The target is a dCMP deaminase family protein.

Target sequence: MRSKDPQTQVGSVIVDENHRIVSLGYNGMPRGIDDDNLPWGHGEGLDSKYLYVCHAEFNAVLNVRSGASIEGCTIYSTLFPCNECAKAIIQSGIKEVVYDSDKYADSITTIASKRLFDLAGVKYRQYKGRRPYIQYK

Starting binder sequence: EESEEIAELIFQMIDFFQEFFEKGPDEDELEKEVYDFVDYVHENDPEKDEELIRLAENFVELLKEFYKSFFEENQ

In silico complex, binder last:
């Protein structure tokens, strides 16, 4: 059963071995396109946002600052990466994935992602700690 | 363990700023929210705060750069 929230809140952060954040990404339309010109709903065919949206992991891998290295980094993601993002993660040289939710663990794309990570030697683990929201004023 | 504390902060930062980015850019409000977040981390976890504060400031720096590059190019 698919969640009815069309704005699934997914974010990713890439951290190096010295615990420095080298990139971040959130779901969003491709750079340089006015979001109002693309569908954000769950329509059919060309009206489906899933044809156009860039996932947080994809954006994080591509948003690395000039001069920063992503090789050997860890990516933190609120949702287990889909198979397309898994390929980007592997190609970038990231060595570990820490995820918050495996909501779609039974989906073929998540199963494929785990297979890709296993074959490529990329580690993955679920964050299991307490998740207090940091309050602010 | 130290790696779990880092993961906790990172997921809190993602959750904290995610709705703001999904609604679109308000540069003045973003800067205020970022400053408030860093102050909160500094005030509420002093024993672990040097590395956590550095991570929060690092996140803030990248967020401002991402915001400037991504949203200003759409104007």

All structures and binding effects here are computed predictions, which only experiments could confirm.

## Variant 1: I14D/E61P

Binder I14 packs against target G11, S12, V13 and T78, and binder E61 forms a salt bridge with target R65. Predicted binding is far weaker than for the template (the best design so far, here the starting one). No reliable pose emerges. Burying a charge and putting proline in a helix could each explain this.

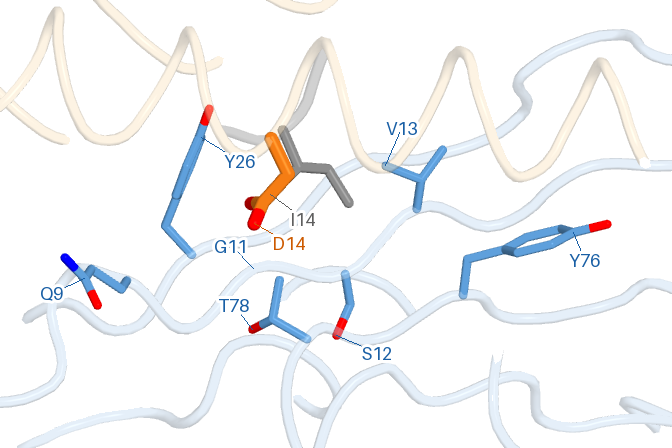
I14D near target G11, S12, V13 and T78, with the old side chain gray, the new one orange and target residues blue. Here and below, any dashes link polar atoms that lie close in one sampled model; the description keeps to bonds found in a majority of the models.

## Variant 2: I14V/Q18W/K32R

Besides I14, this changes binder Q18, which hydrogen-bonds to the backbone of target Q9, and K32, which has no stable contact. The variant performs on a par with the template in silico and is set aside. V14 keeps only target G11 and T78, while W18 lies against target Q9, V10 and Y26, perhaps compensating.

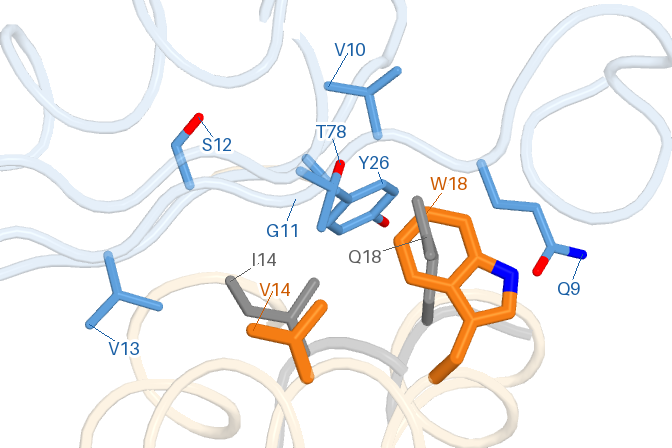
I14V/Q18W with target Q9 to V13, Y26 and T78.

## Variant 3: F16L/F21Y/N58G

Binder F16 touches target Y133, F21 touches target Y26, and N58 rests on target I21 and hydrogen-bonds to its backbone. Predicted binding hardly changes, so the template stays. L16 adds target I134, Y21 retains target Y26, and G58 loses contact. The asparagine's contacts seem dispensable in this combination.

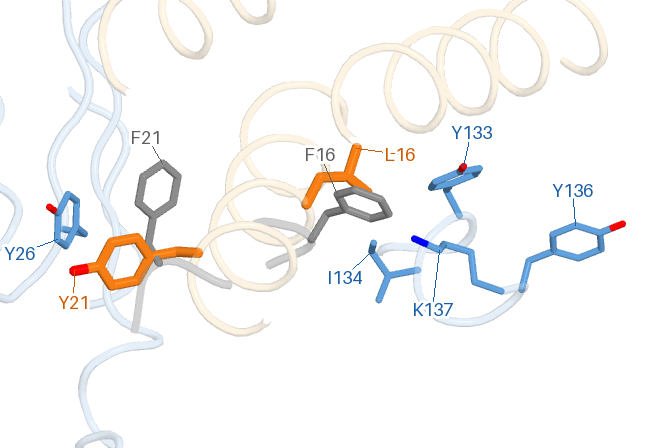
F21Y/F16L with target Y26, Y133 and I134.

## Variant 4: F37L/Y40D

Both old residues, on the binder's second helix, lean on target I134. In silico the variant matches the template, which is retained. Neither replacement keeps that contact, suggesting that this helix contributes little to the interface.

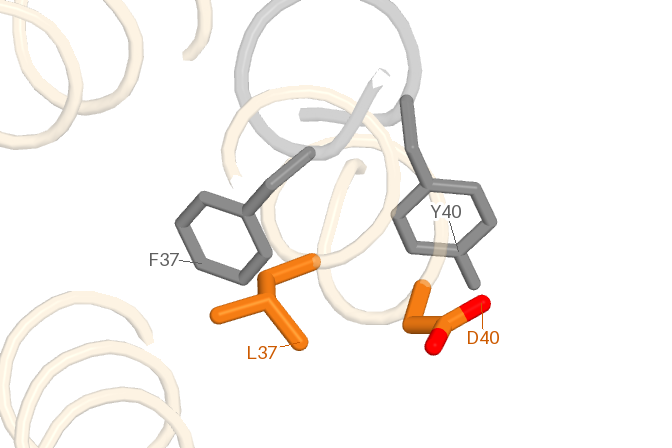
Y40D/F37L, with the old binder superimposed on the new pose and no target residue near enough to draw.

## Variant 5: E8R/F21I/E51N

Binder E8 contacts target Y127, F21 contacts target Y26, and E51 hydrogen-bonds to target H19. Predicted binding is about the same, and the template stands. Each replacement keeps its partner, so these contacts apparently need no particular charge or ring.

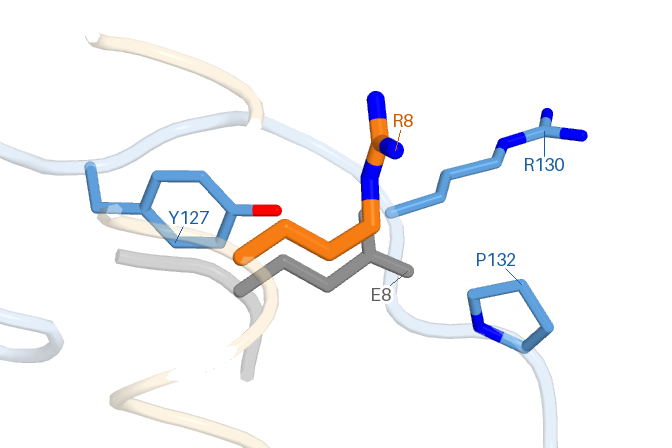
E8R beside target Y127, R130 and P132.

## Variant 6: F11I/E33I

Binder F11 sits among target Y76, S77, T78, V98, Y99, D100 and Y127, while E33 only grazes target Y136. This pair underperforms the template in silico and is dropped. I33 settles against target Y136, but I11 reaches only target D100 and Y127. The shorter, branched side chain probably leaves the pocket underfilled.

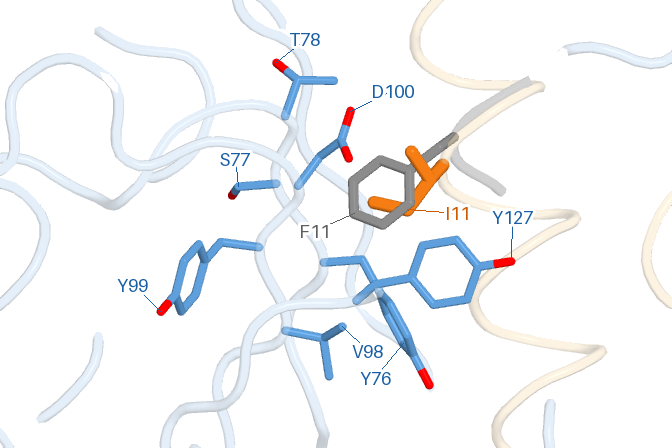
F11I among target Y76, V98, Y99, D100 and Y127.

## Variant 7: E65R/S69K

On the binder's third helix, E65 forms a salt bridge with target R65, and S69 has no lasting partner. Predicted binding is stronger, and the variant becomes the template. Binder R65 now lies against target R65, while K69 rests on target R31 and hydrogen-bonds to target N63. Both replacements bring like charges together, so added packing and the hydrogen bond may outweigh the repulsion.

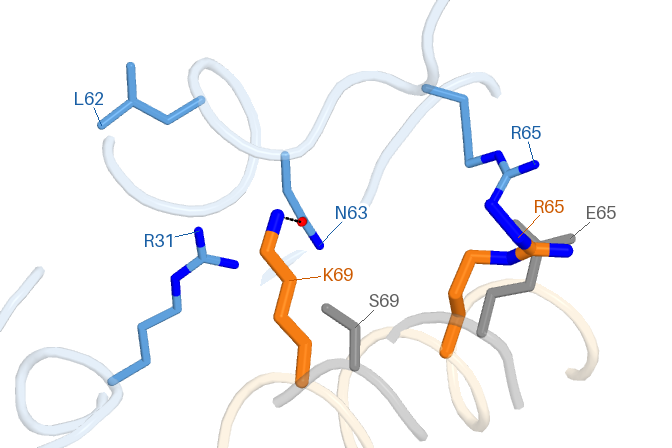
S69K/E65R with target R31, N63 and R65.

## Variant 8: A7D/F17M/F66Y

Binder A7 touches target Y76 and Y127, F17 brushes target Y26, and F66 covers target L24, G25, Y26 and N59. The variant outperforms the template in silico and takes its place.

D7 adds a hydrogen bond to target Y76 and a salt bridge to target R125. Flexible M17 fits against target G11 and L24, and Y66 hydrogen-bonds to the backbone of target Y26. Adding polar bonds while keeping most of the packing plausibly helps, though no single replacement can be credited.

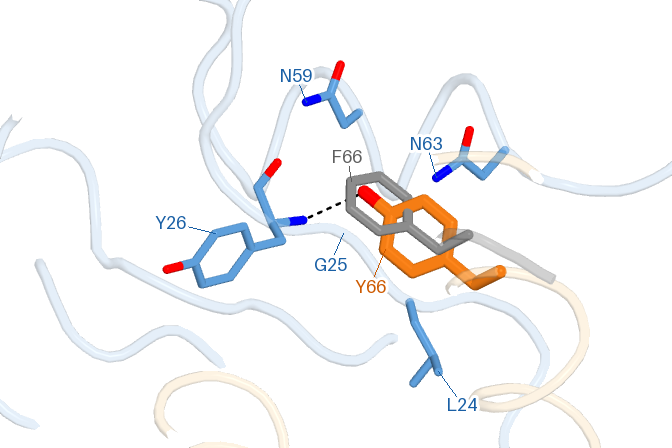
F66Y against target L24, G25, Y26 and N59.

## Variant 9: I10F/F21E

Binder I10 nestles against target V13, V15 and Y76, and F21 rests on target Y26. Predicted binding is much weaker, and the variant is discarded. F10 additionally reaches target H19 and I21, and E21 hydrogen-bonds to target Y26, but binder Q18 loses its bond to the target G11 backbone. The larger ring may disturb the helix's fit, or position 21 may need a hydrophobic side chain.

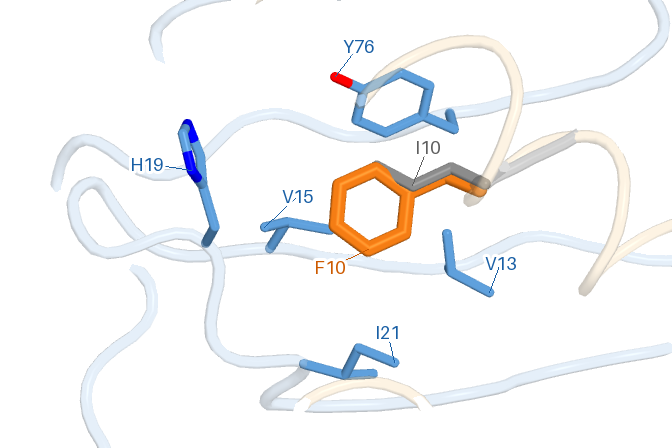
I10F among target V13, V15, H19, I21 and Y76.

## Variant 10: Q12R/F59W

Binder Q12 skims target P132 and I134, while F59 packs against target I21 and L24. The variant underperforms in silico, leaving the template in place. R12 contacts target R131 and I134 and hydrogen-bonds to the target P132 backbone, but W59 loses target L24. A poorly fitting tryptophan could cost more than arginine gains.

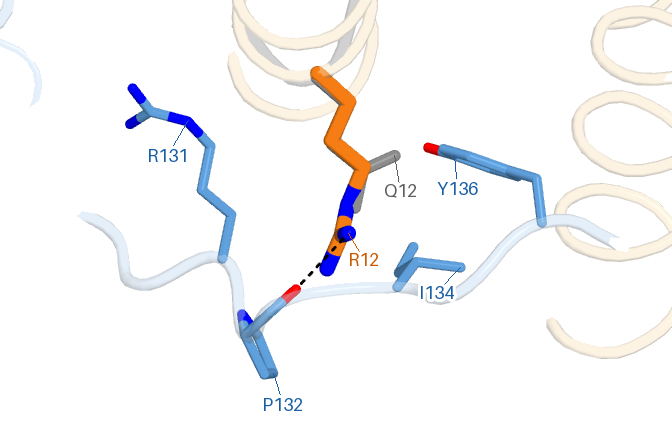
Q12R beside target R131, P132 and I134.

## Variant 11: E8D/Q18T/F70Y

Binder E8 lightly touches target Y127, R130 and P132, and F70 grazes target R2, N27 and G28. Q18 contacts target V10 and Y26 and hydrogen-bonds to the target G11 backbone. Predicted binding holds level, and nothing is carried forward. D8 hydrogen-bonds to target Y127 and Y70 meets target R31, possibly offsetting the backbone bond that T18 loses.

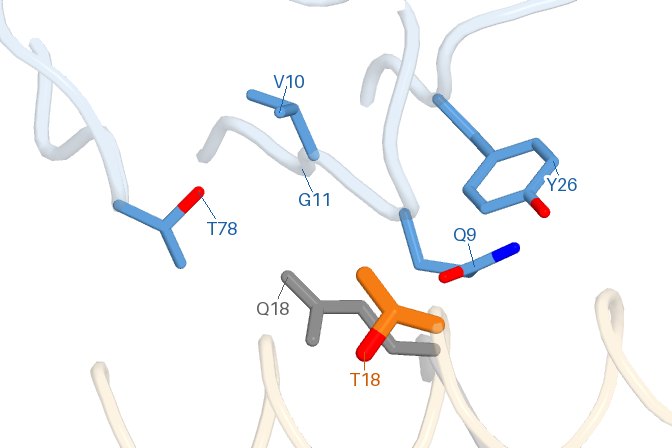
Q18T near target Q9, V10, G11 and Y26.

## Variant 12: L55N/N58M/Y66L

Binder L55 and N58 both contact target I21, with N58 bonding to its backbone. Y66 covers target L24 to Y26 and bonds to the Y26 backbone. Weaker predicted binding keeps the template unchanged. N55 hydrogen-bonds to the backbone of target H19 and I21, but M58 only packs, and L66 scarcely reaches the target. Losing the tyrosine's ring and hydroxyl is a likely contributor.

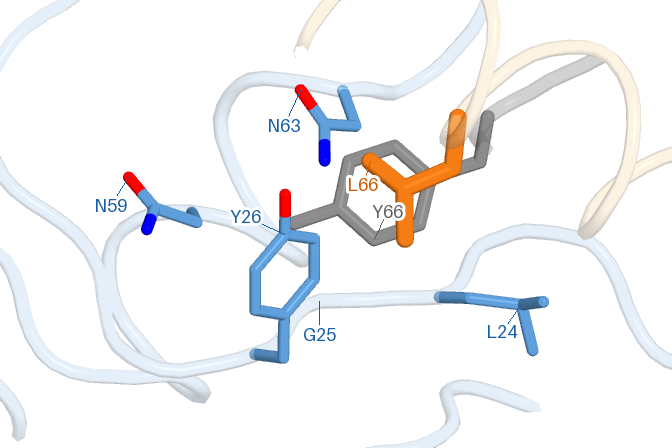
Y66L near target L24, G25 and Y26.

## Variant 13: L55M/N58E

The same binder residues beside target I21, L55 and N58, receive different replacements. In silico this pair outperforms the template and succeeds it. M55 spans target H19 and I21, while E58 keeps the backbone bond to target I21 and adds a salt bridge with target R20. Broader packing and complementary charge could both contribute.

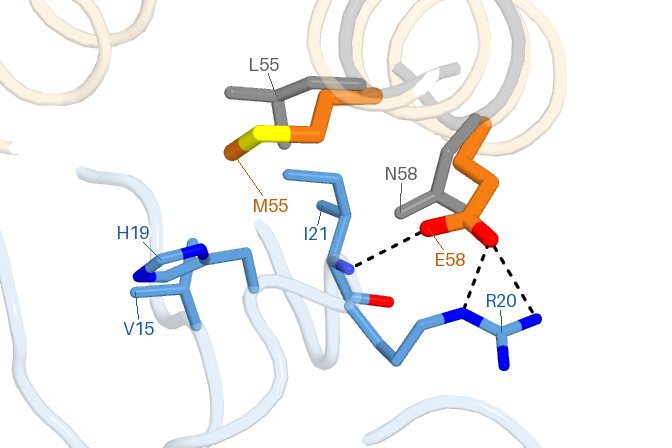
N58E/L55M with target H19, R20 and I21.

## Variant 14: Q12E/E58R/F70M

Binder Q12 brushes target P132, E58 pairs with target R20 and contacts target I21, and F70 has no steady partner. Predicted binding is essentially unchanged, so the template remains. R58 retains the backbone bond to target I21 despite facing target R20 and R65. E12 packs against target P132 and Y133, and M70 against target R31. Either the salt bridge matters little or these gains mask its loss.

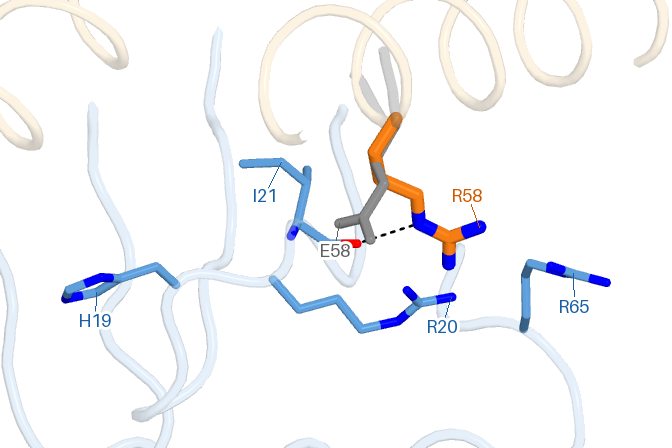
E58R near target R20, I21 and R65.

## Variant 15: I10E/D36N/K69P

Binder I10 contacts target V13, V15 and Y76, D36 makes no stable contact, and K69 engages target R31 and N63. The variant underperforms by a wide margin in silico and is dropped. E10 keeps the same neighbours but places a charge against valines, which is probably costly. P69 loses both partners and may also distort the third helix.

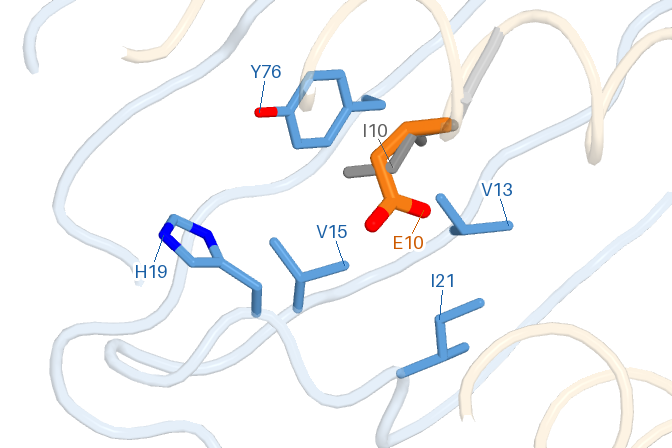
I10E among target V13, V15 and Y76.

## Variant 16: I10K/E19F/E22L

Binder I10 changes along with E19, which grazes target I134 and Y136, and E22, which touches target Q9. Predicted binding is far weaker, and the template is kept. K10 loses target V13, while F19 packs against target I134 and L22 stays on target Q9. Large losses accompany phenylalanine, glutamate and lysine at position 10, suggesting that both shape and hydrophobicity matter there, although none is tested alone.

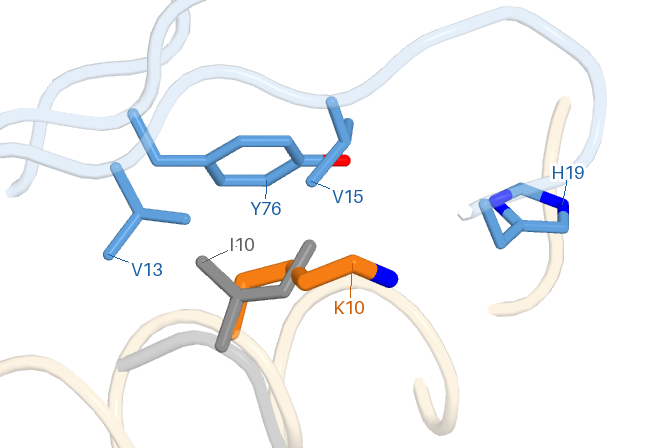
I10K near target V13, V15 and Y76.

## Variant 17: F37L/R54H/E73R

Binder F37 now has no steady contact, R54 hydrogen-bonds to the backbone of target N18 and H19, and E73 forms a salt bridge with target R31. In silico the variant underperforms and is not adopted. H54 trades the backbone bonds for a bond to target R20, and R73 loses contact. Since F37L was tolerated earlier, these polar changes are the likelier cause.

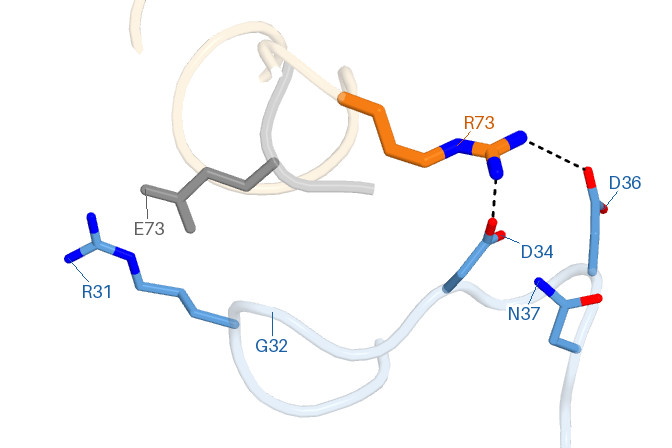
E73R near target R31, G32 and D34.

## Variant 18: I6V/K32R

Binder I6 touches target H19, and K32 has no stable partner. Predicted binding is comparable to that of the template, which is retained. V6 still reaches target H19 and R32 stays unengaged, as expected of conservative replacements that preserve the contacts.

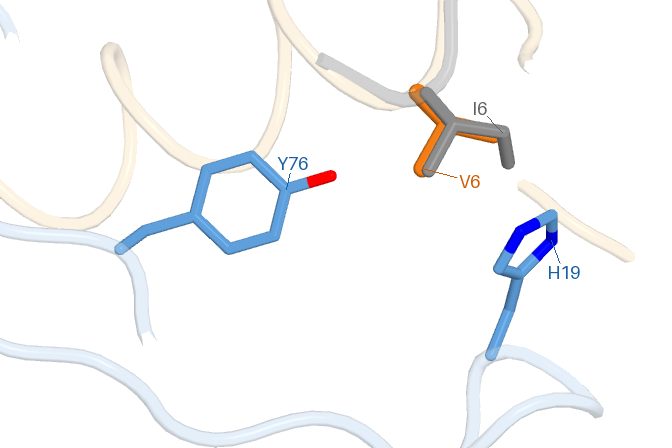
I6V beside target H19 and Y76.

## What the target favors

The best design overall is variant 13, carrying A7D/F17M/L55M/N58E/E65R/F66Y/S69K. It has a confidently modelled interface and far outperforms the starting design in silico.

Final binder sequence: EESEEIDELIFQMIDFMQEFFEKGPDEDELEKEVYDFVDYVHENDPEKDEELIRMAEEFVELLKRYYKKFFEENQ

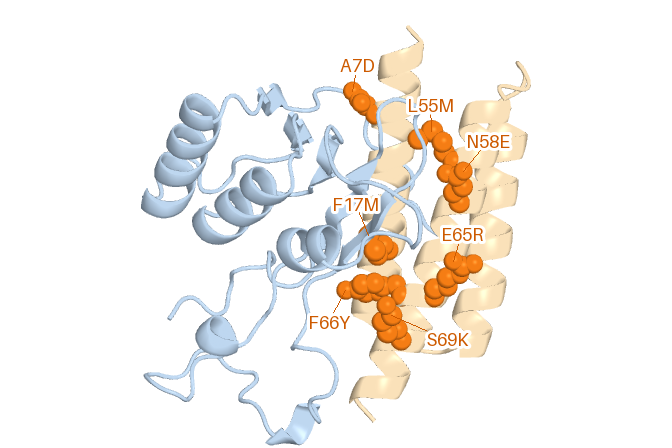
The final complex, with the target pale blue, the binder pale orange and side chains that differ from the start as orange spheres.

The predictions favor a hydrophobic core on the binder's first helix: isoleucine at 10 against target V13, V15 and Y76, phenylalanine at 11 in the pocket by target V98 and Y127, and isoleucine or valine at 14 over target G11. Alongside them, the favored combination places aspartate at 7 by target Y76 and R125, and methionine at 17 by target L24.

On the third helix, they favor M55 and F59 against target I21 and L24, and Y66 packing and hydrogen-bonding along target L24 to Y26. Long polar side chains line this face: R54 by the target N18 and H19 backbone, E58 by target R20, K69 by target N63, and E73 by target R31. Charge pairing alone is an unreliable guide, and the second helix appears to contribute little.

The predictions argue against charges at binder positions 10 and 14, extra bulk at 10 and 59, smaller aliphatic side chains in place of the rings at 11 and 66, and proline in the third helix. Each preference is inferred from replacements made in combination.